Interviewer: A lone tryptophan sits among the loops of this site, on a flavodoxin-like domain-containing protein from Sutterellaceae.

The target is: MTDTRPVLVAYSSGTGNTEAVARAIAASIPGSVLRKASEAGDLSAYRLVLLGFWIDMGVMSADAKAVMVRASGTPLALFGTMGGDPTSPRFQSFLERVRGEAAASGADLLGIRMWRGRVSDDVVRMMQEAGMMTPEVEARLKASASHPDQTDLSEAGTWAAGILSSQRTPIPD

The starting minibinder, 65 residues long, is: MEKTIKEVKELLKDPEIKEEFIKEFFKILDSGGDGLAVKFTSSNPEELRKIFERFVRIISKLLNS

Predicted structure:
Amino acid sequence: MTDTRPVLVAYSSGTGNTEAVARAIAASIPGSVLRKASEAGDLSAYRLVLLGFWIDMGVMSADAKAVMVRASGTPLALFGTMGGDPTSPRFQSFLERVRGEAAASGADLLGIRMWRGRVSDDVVRMMQEAGMMTPEVEARLKASASHPDQTDLSEAGTWAAGILSSQRTPIPD
Amino acid sequence: MEKTIKEVKELLKDPEIKEEFIKEFFKILDSGGDGLAVKFTSSNPEELRKIFERFVRIISKLLNS
């Protein structure tokens, strides 16, 4: 019997960066269900959960973490956005903690991928008011201002397809 | 919140403090928030660290979303 349960794309988002990635992922998976993480409901309804988060002071955003901690036995892939550089070696400690938390919850973690996101206008305004605008700061903010861009969104779709393919075992009938 | 931004603005008038503050801010940004224990090397490092931590906490939810 083929598992006919849909794929859930659930997201926690503050300023819209993670929502944009989640919408691109959902669009790439026909029949997927797109929900805010707070509205994810019963995870047993889905054959795979793709869960989007942002980072709140070194930890996964609370709405997303609430879903992950109850994902025991659920095929789970994590995606997210951050204002910093996800390729930085400084970010590895965060990733190791998230992998450990997923394992402790009993989730079947299939992957984790991060994209850059635009720093909000409110944060930029606060940085200006605090006197932080140097040429290097402005260059950093300009480099992230278009993110997540169309290349990022296309990559998110490709990444999600890879997660699906890696977990599609022919179901014996 | 406004008080903390004004404190930061006053501190950043000193170019050496500004350079350190911005460097440490980006280390935290690139770690996903994991670098709050980073030491400052300026003349009053404990006071600077306290103001820095308050500022980072104020904007962190918006910065990483």

How do they meet?

Designer: That tryptophan, the target's W54, lies against the binder's last residue. The binder's three helices cover a greasy target patch around M126, M127 and M132, with the third also reaching M57, while binder aspartates pair with target arginines. Every structure and outcome here comes from prediction, with no experiment behind it.

Interviewer: Take the binder swap N64->F, at the end of the third helix.

Designer: It is predicted to be damaging. Asparagine rests against target I55, whereas phenylalanine meets W54, M82 and G83 and hydrogen bonds to T81 through its backbone. Binder L29 loses target G83 and G84, so the ring may disturb neighbouring packing.

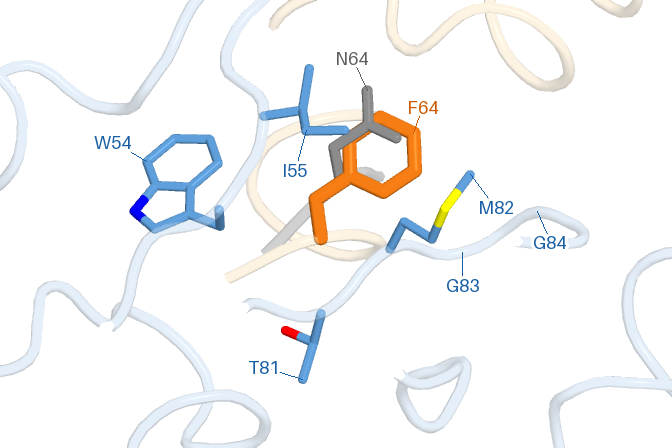
N64->F near target W54, I55 and M82, with the old side chain gray, the new one orange and target residues blue. Throughout, dashed lines are the polar contacts of just the one model drawn; a bond that most other predictions lack is treated as absent in the text.

Interviewer: What about I22->V + N64->H?

Designer: This mutant is predicted to be tolerated, with no gain. In the second helix, valine keeps isoleucine's contacts with target M132 and V137. Histidine retains target I55, adding M82 and a hydrogen bond to G83's backbone. The starting design remains the incumbent, our best so far.

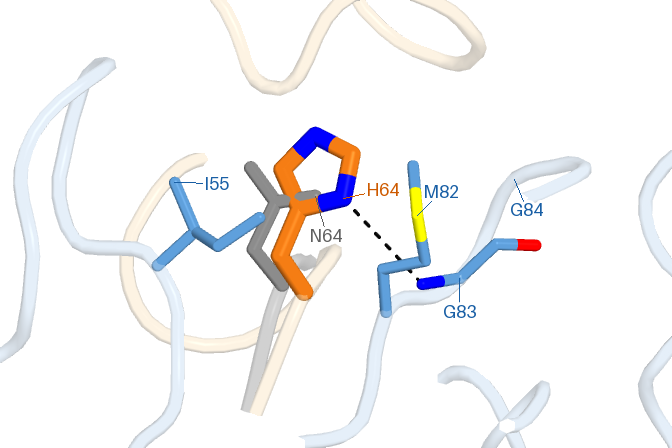
N64->H beside target I55, M82 and G83.

Interviewer: And K9->F + S60->M, in the first and third helices?

Designer: By the model, it is far less likely to bind. K9 normally lies against target A130, and S60 against target M57. Both swaps put greasy side chains at polar positions, but the mutant has no reliable placement, so the cause is unclear.

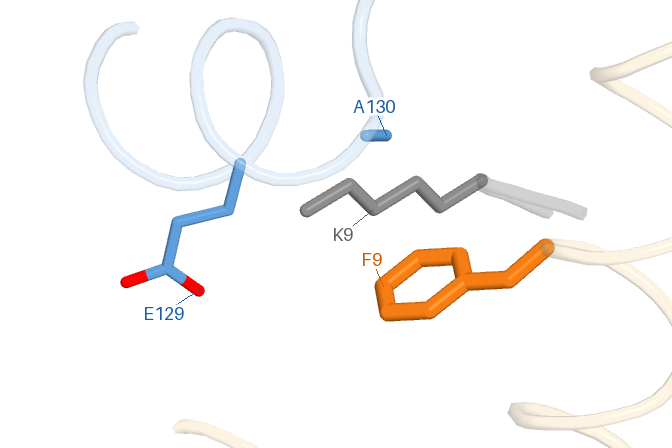
K9->F with target E129 and A130.

Interviewer: How does F25->Y + D30->G fare, in the second helix?

Designer: The pair is predicted to be severely damaging, and no trustworthy complex emerges. In the incumbent, F25 nestles against target M127 and M132, while D30 forms a salt bridge with target R140 and a hydrogen bond to D85's backbone. Adding a hydroxyl among methionines or removing the carboxylate could each be costly.

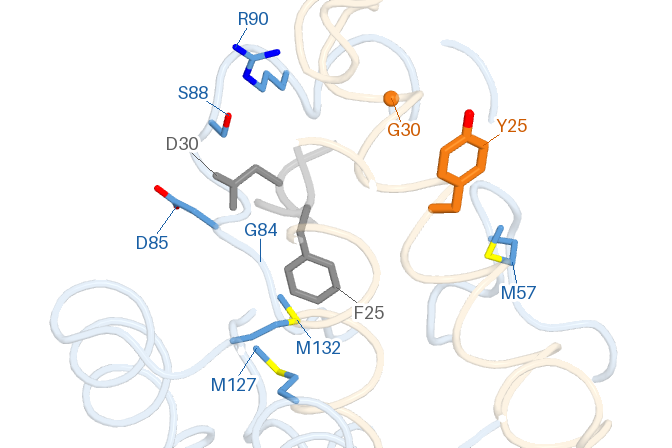
F25->Y + D30->G overlaid on the earlier pose, with target D85, S88, M127 and M132.

Interviewer: What does G32->S do in the following loop?

Designer: It makes binding less likely, by the model. Glycine's backbone hydrogen bond to target G58 gives way to serine contact with target R90, and binder D30 loses its bond to target D85. The turn may need glycine's unusual backbone freedom.

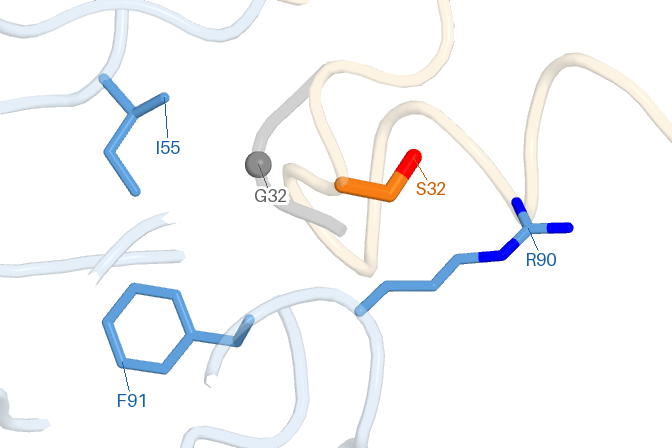
G32->S near target I55, R90 and F91.

Interviewer: Suppose the swaps are F25->L + D30->I.

Designer: They are predicted to be severely damaging, leaving no dependable pose. Leucine offers the target's methionines less surface than a ring, and isoleucine cannot pair with target R140. Since both positions change together again, neither can take the blame alone.

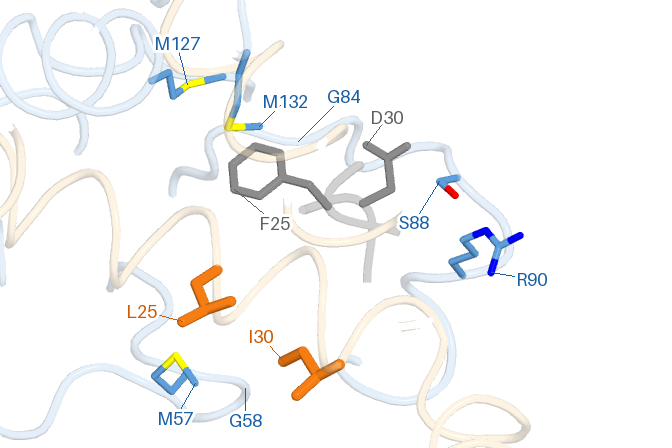
F25->L + D30->I overlaid on the earlier pose, with target S88, R90, M127 and M132.

Interviewer: And D30->E + S65->D?

Designer: That is predicted to be tolerated, leaving the incumbent in place. Glutamate keeps the salt bridge to target R140 but gives up D85 and S88, suggesting that charge matters most there. At the binder's tip, aspartate loses serine's contacts with target G14, T15 and W54, at no evident net cost.

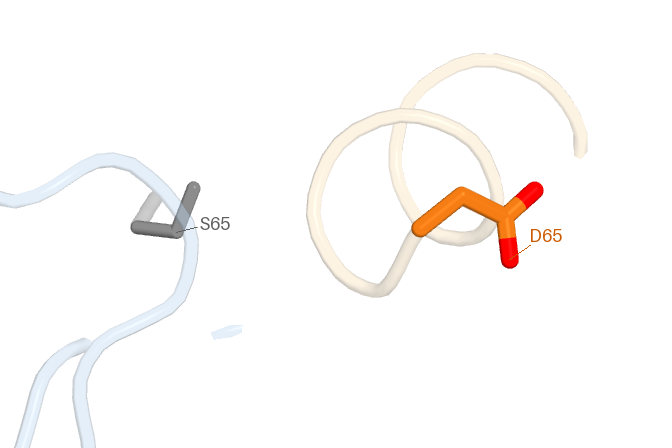
S65->D with the old binder overlaid on the new pose and no target residue close enough to draw.

Interviewer: What happens with the loop charge reversal D34->R?

Designer: It is about as likely to bind as the incumbent, by the model, and is not kept. A hydrogen bond to target S93 and a salt bridge to R97 give way to two arginines side by side. New contacts elsewhere, including binder K61 with target M57, may compensate.

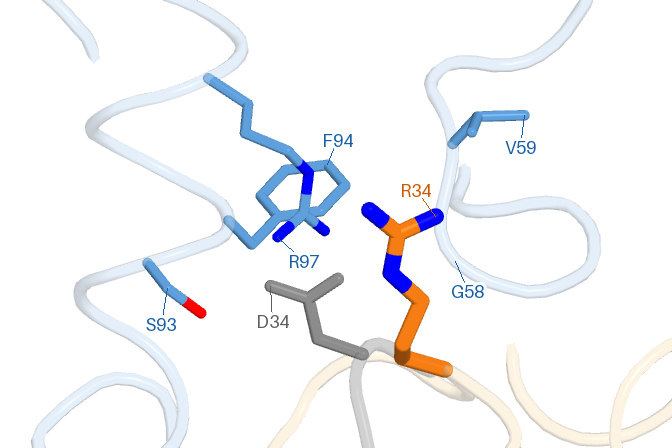
D34->R beside target S93, F94 and R97.

Interviewer: How about V56->G, in the third helix?

Designer: This swap is predicted to be highly damaging. Valine leans on target M57, and without it the binder cannot be placed with confidence. Glycine removes that nonpolar contact and may also loosen the helix.

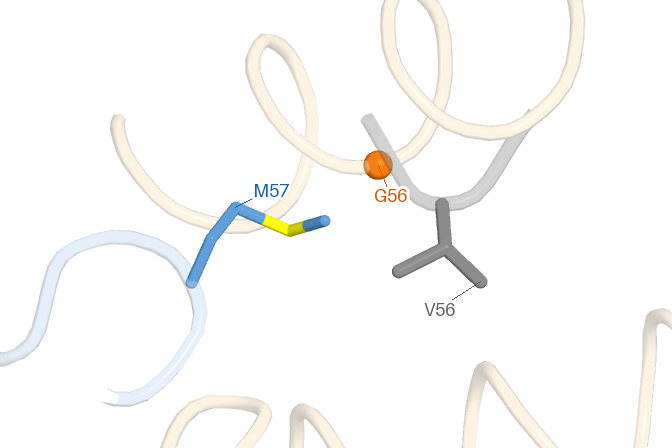
V56->G next to target M57.

Interviewer: And L62->G, further along?

Designer: It is predicted to be strongly advantageous and becomes the incumbent. Leucine's contact with target V123 is replaced by a backbone hydrogen bond with S120. Binder S60 gains hydrogen bonds to target D56 and M57, and binder K61 reaches target G14. Losing the side chain probably lets the helix end settle closer to these loops.

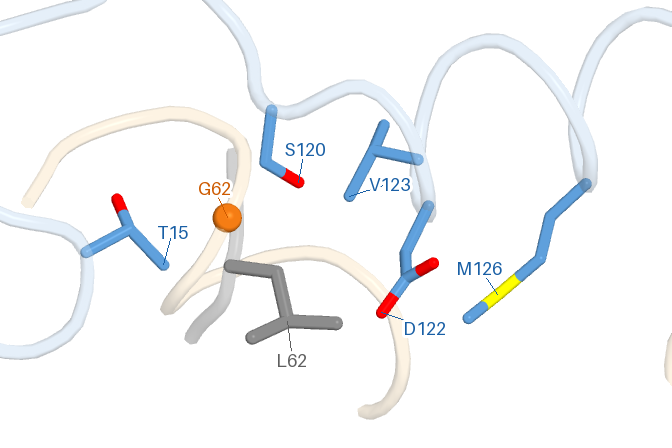
L62->G with target T15, S120 and V123.

Interviewer: With that carried forward, what does D30->R + S60->N do?

Designer: By the model, binding becomes much less likely. Arginine only grazes the target, losing the bond to D85 and the salt bridge to R140. Asparagine keeps the hydrogen bond to target M57 but not the one to D56. Positive charge near target arginines is a plausible culprit, though it isn't isolated.

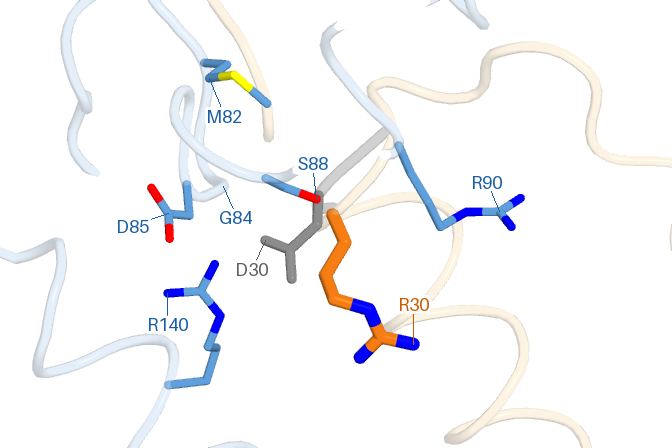
D30->R among target D85, S88, R90 and R140.

Interviewer: What of N64->F on this incumbent?

Designer: It is again predicted to be damaging. Here N64 hydrogen bonds to the backbones of target I55 and G83. Phenylalanine keeps a backbone bond to I55 but loses the G83 bond, and binder S60 loses both its hydrogen bonds. The ring seems to disrupt a polar network.

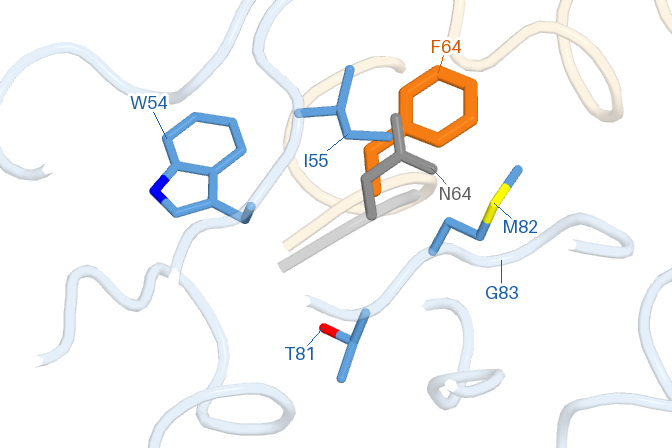
N64->F among target I55, T81, M82 and G83.

Interviewer: Consider L29->V + I59->L, in the second and third helices.

Designer: Together they are predicted to be tolerated, and the incumbent stands. The shorter valine merely brushes target G83, G84 and R140, while leucine at 59 extends from target V123 to M126 and M127. The loss and gain may cancel.

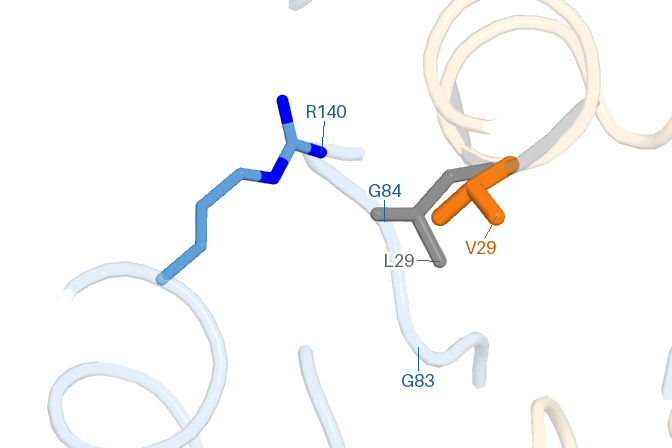
L29->V near target G83, G84 and R140.

Interviewer: And G32->N + I59->A?

Designer: That mutant is less likely to bind, by the model. Alanine still touches target V123. Asparagine, like serine earlier, trades the backbone bond with target G58 for contact with R90, which supports a preference for glycine, although the alanine may contribute.

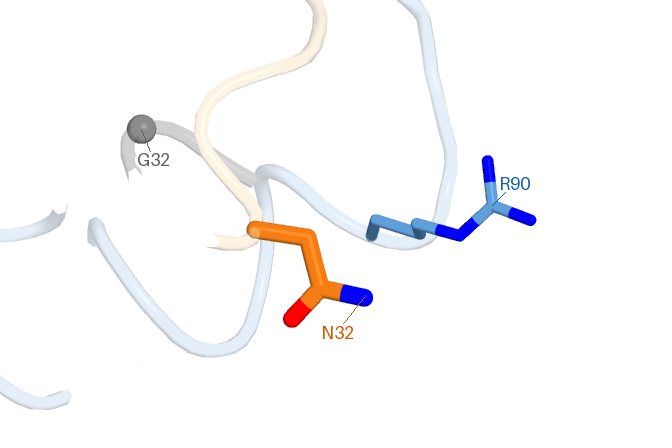
G32->N by target R90, with the old binder overlaid on the new pose.

Interviewer: Where does D34->L + L63->V land?

Designer: It is predicted to be very damaging. Leucine at 34 abandons target S93, F94 and R97 for G58, while valine at 63 preserves the contacts with target G83 and V119. Distant contacts shift too, with binder F21 losing target M132. Since arginine at 34 is tolerated earlier, the lost salt bridge alone is an unconvincing explanation.

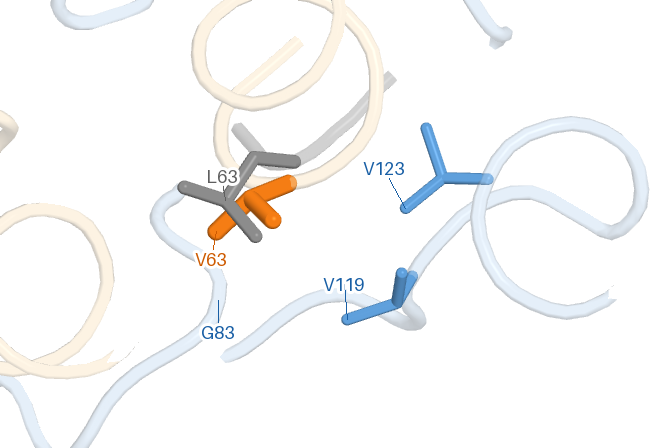
L63->V with target G83, V119 and V123.

Interviewer: What about F26->Y + R57->Y, in the second and third helices?

Designer: Binding is far less likely, by the model. Tyrosine at 26 keeps target E136, V137 and R140 and adds a hydrogen bond to V137's backbone, while position 57 stays on target M57. Binder S60 loses its hydrogen bonds, but other contacts appear, so the size of the drop is not well explained.

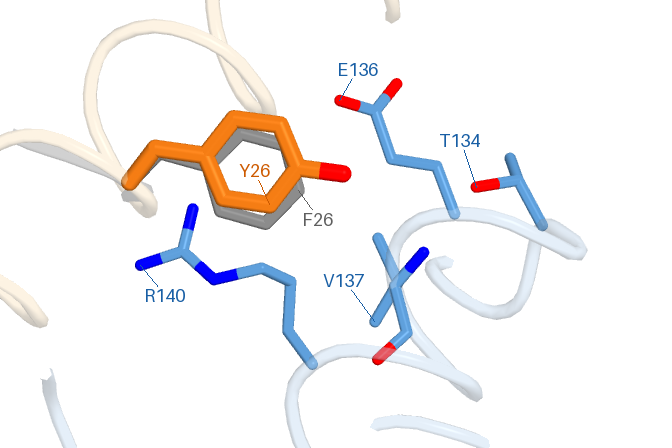
F26->Y beside target E136, V137 and R140.

Interviewer: And F25->R + K61->E?

Designer: The combination is predicted to be severely damaging, with no credible pose. Arginine puts a charge where F25 meets target M127 and M132, and glutamate reverses the charge where K61 lies along target G14 and W54. Either could be responsible.

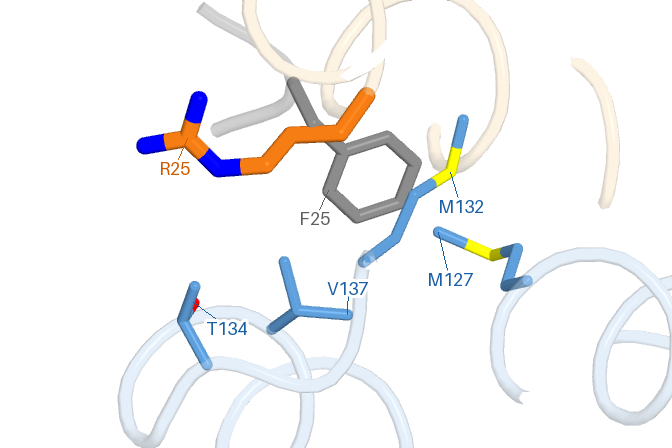
F25->R near target M127, M132 and V137.

Interviewer: How does I28->F + G35->L fare, in the second helix and the loop after it?

Designer: It is predicted to be advantageous, and both swaps are kept. Neither old residue has a steady target contact, but both new ones press against target M57. Binder G33 also gains a backbone bond with target G58. Enclosing the flexible methionine in nonpolar side chains probably helps, though the credit cannot be divided.

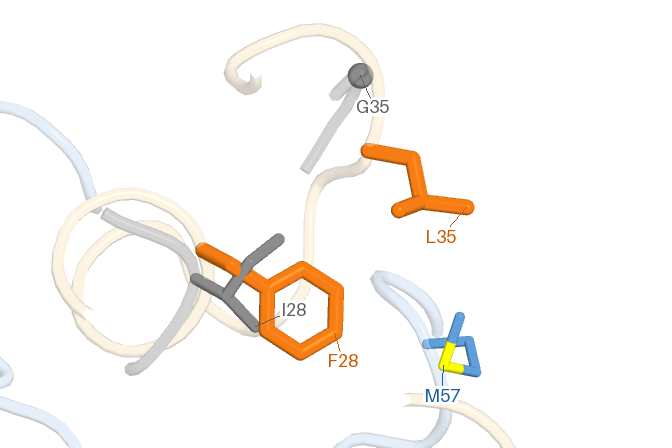
I28->F + G35->L around target M57, with the old binder overlaid on the new pose.

Interviewer: Which design is best overall?

Designer: The one carrying I28->F + G35->L + L62->G, which by the model is far more likely to bind than the start.

Its sequence is: MEKTIKEVKELLKDPEIKEEFIKEFFKFLDSGGDLLAVKFTSSNPEELRKIFERFVRIISKGLNS

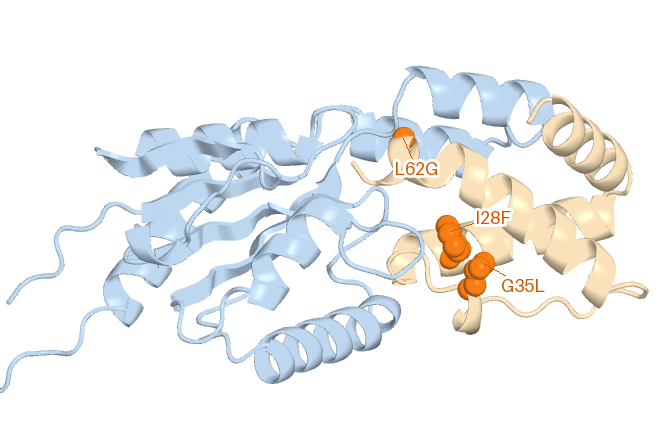
The final complex, with the target pale blue, the binder pale orange and side chains that differ from the start as orange spheres.

Interviewer: So what does this target want from a binder?

Designer: The predictions favor nonpolar cover for its methionines: binder F25 against target M127 and M132, and binder F28, L35 and V56 around target M57. They also favor an acidic residue at binder position 30, facing target R140. Along the target's loops, they prefer small or polar binder residues that make hydrogen bonds: glycine at 32 and 62, serine at 60, and asparagine at 64, where histidine is also tolerated on the starting design.

They argue against phenylalanine at 64, a side chain at 32 and glycine at 56. Replacing F25 or removing the acid at 30 also looks risky, though that evidence comes only from paired swaps. Overall, the predictions favor added bulk where it wraps target M57, and less where the two backbones can meet.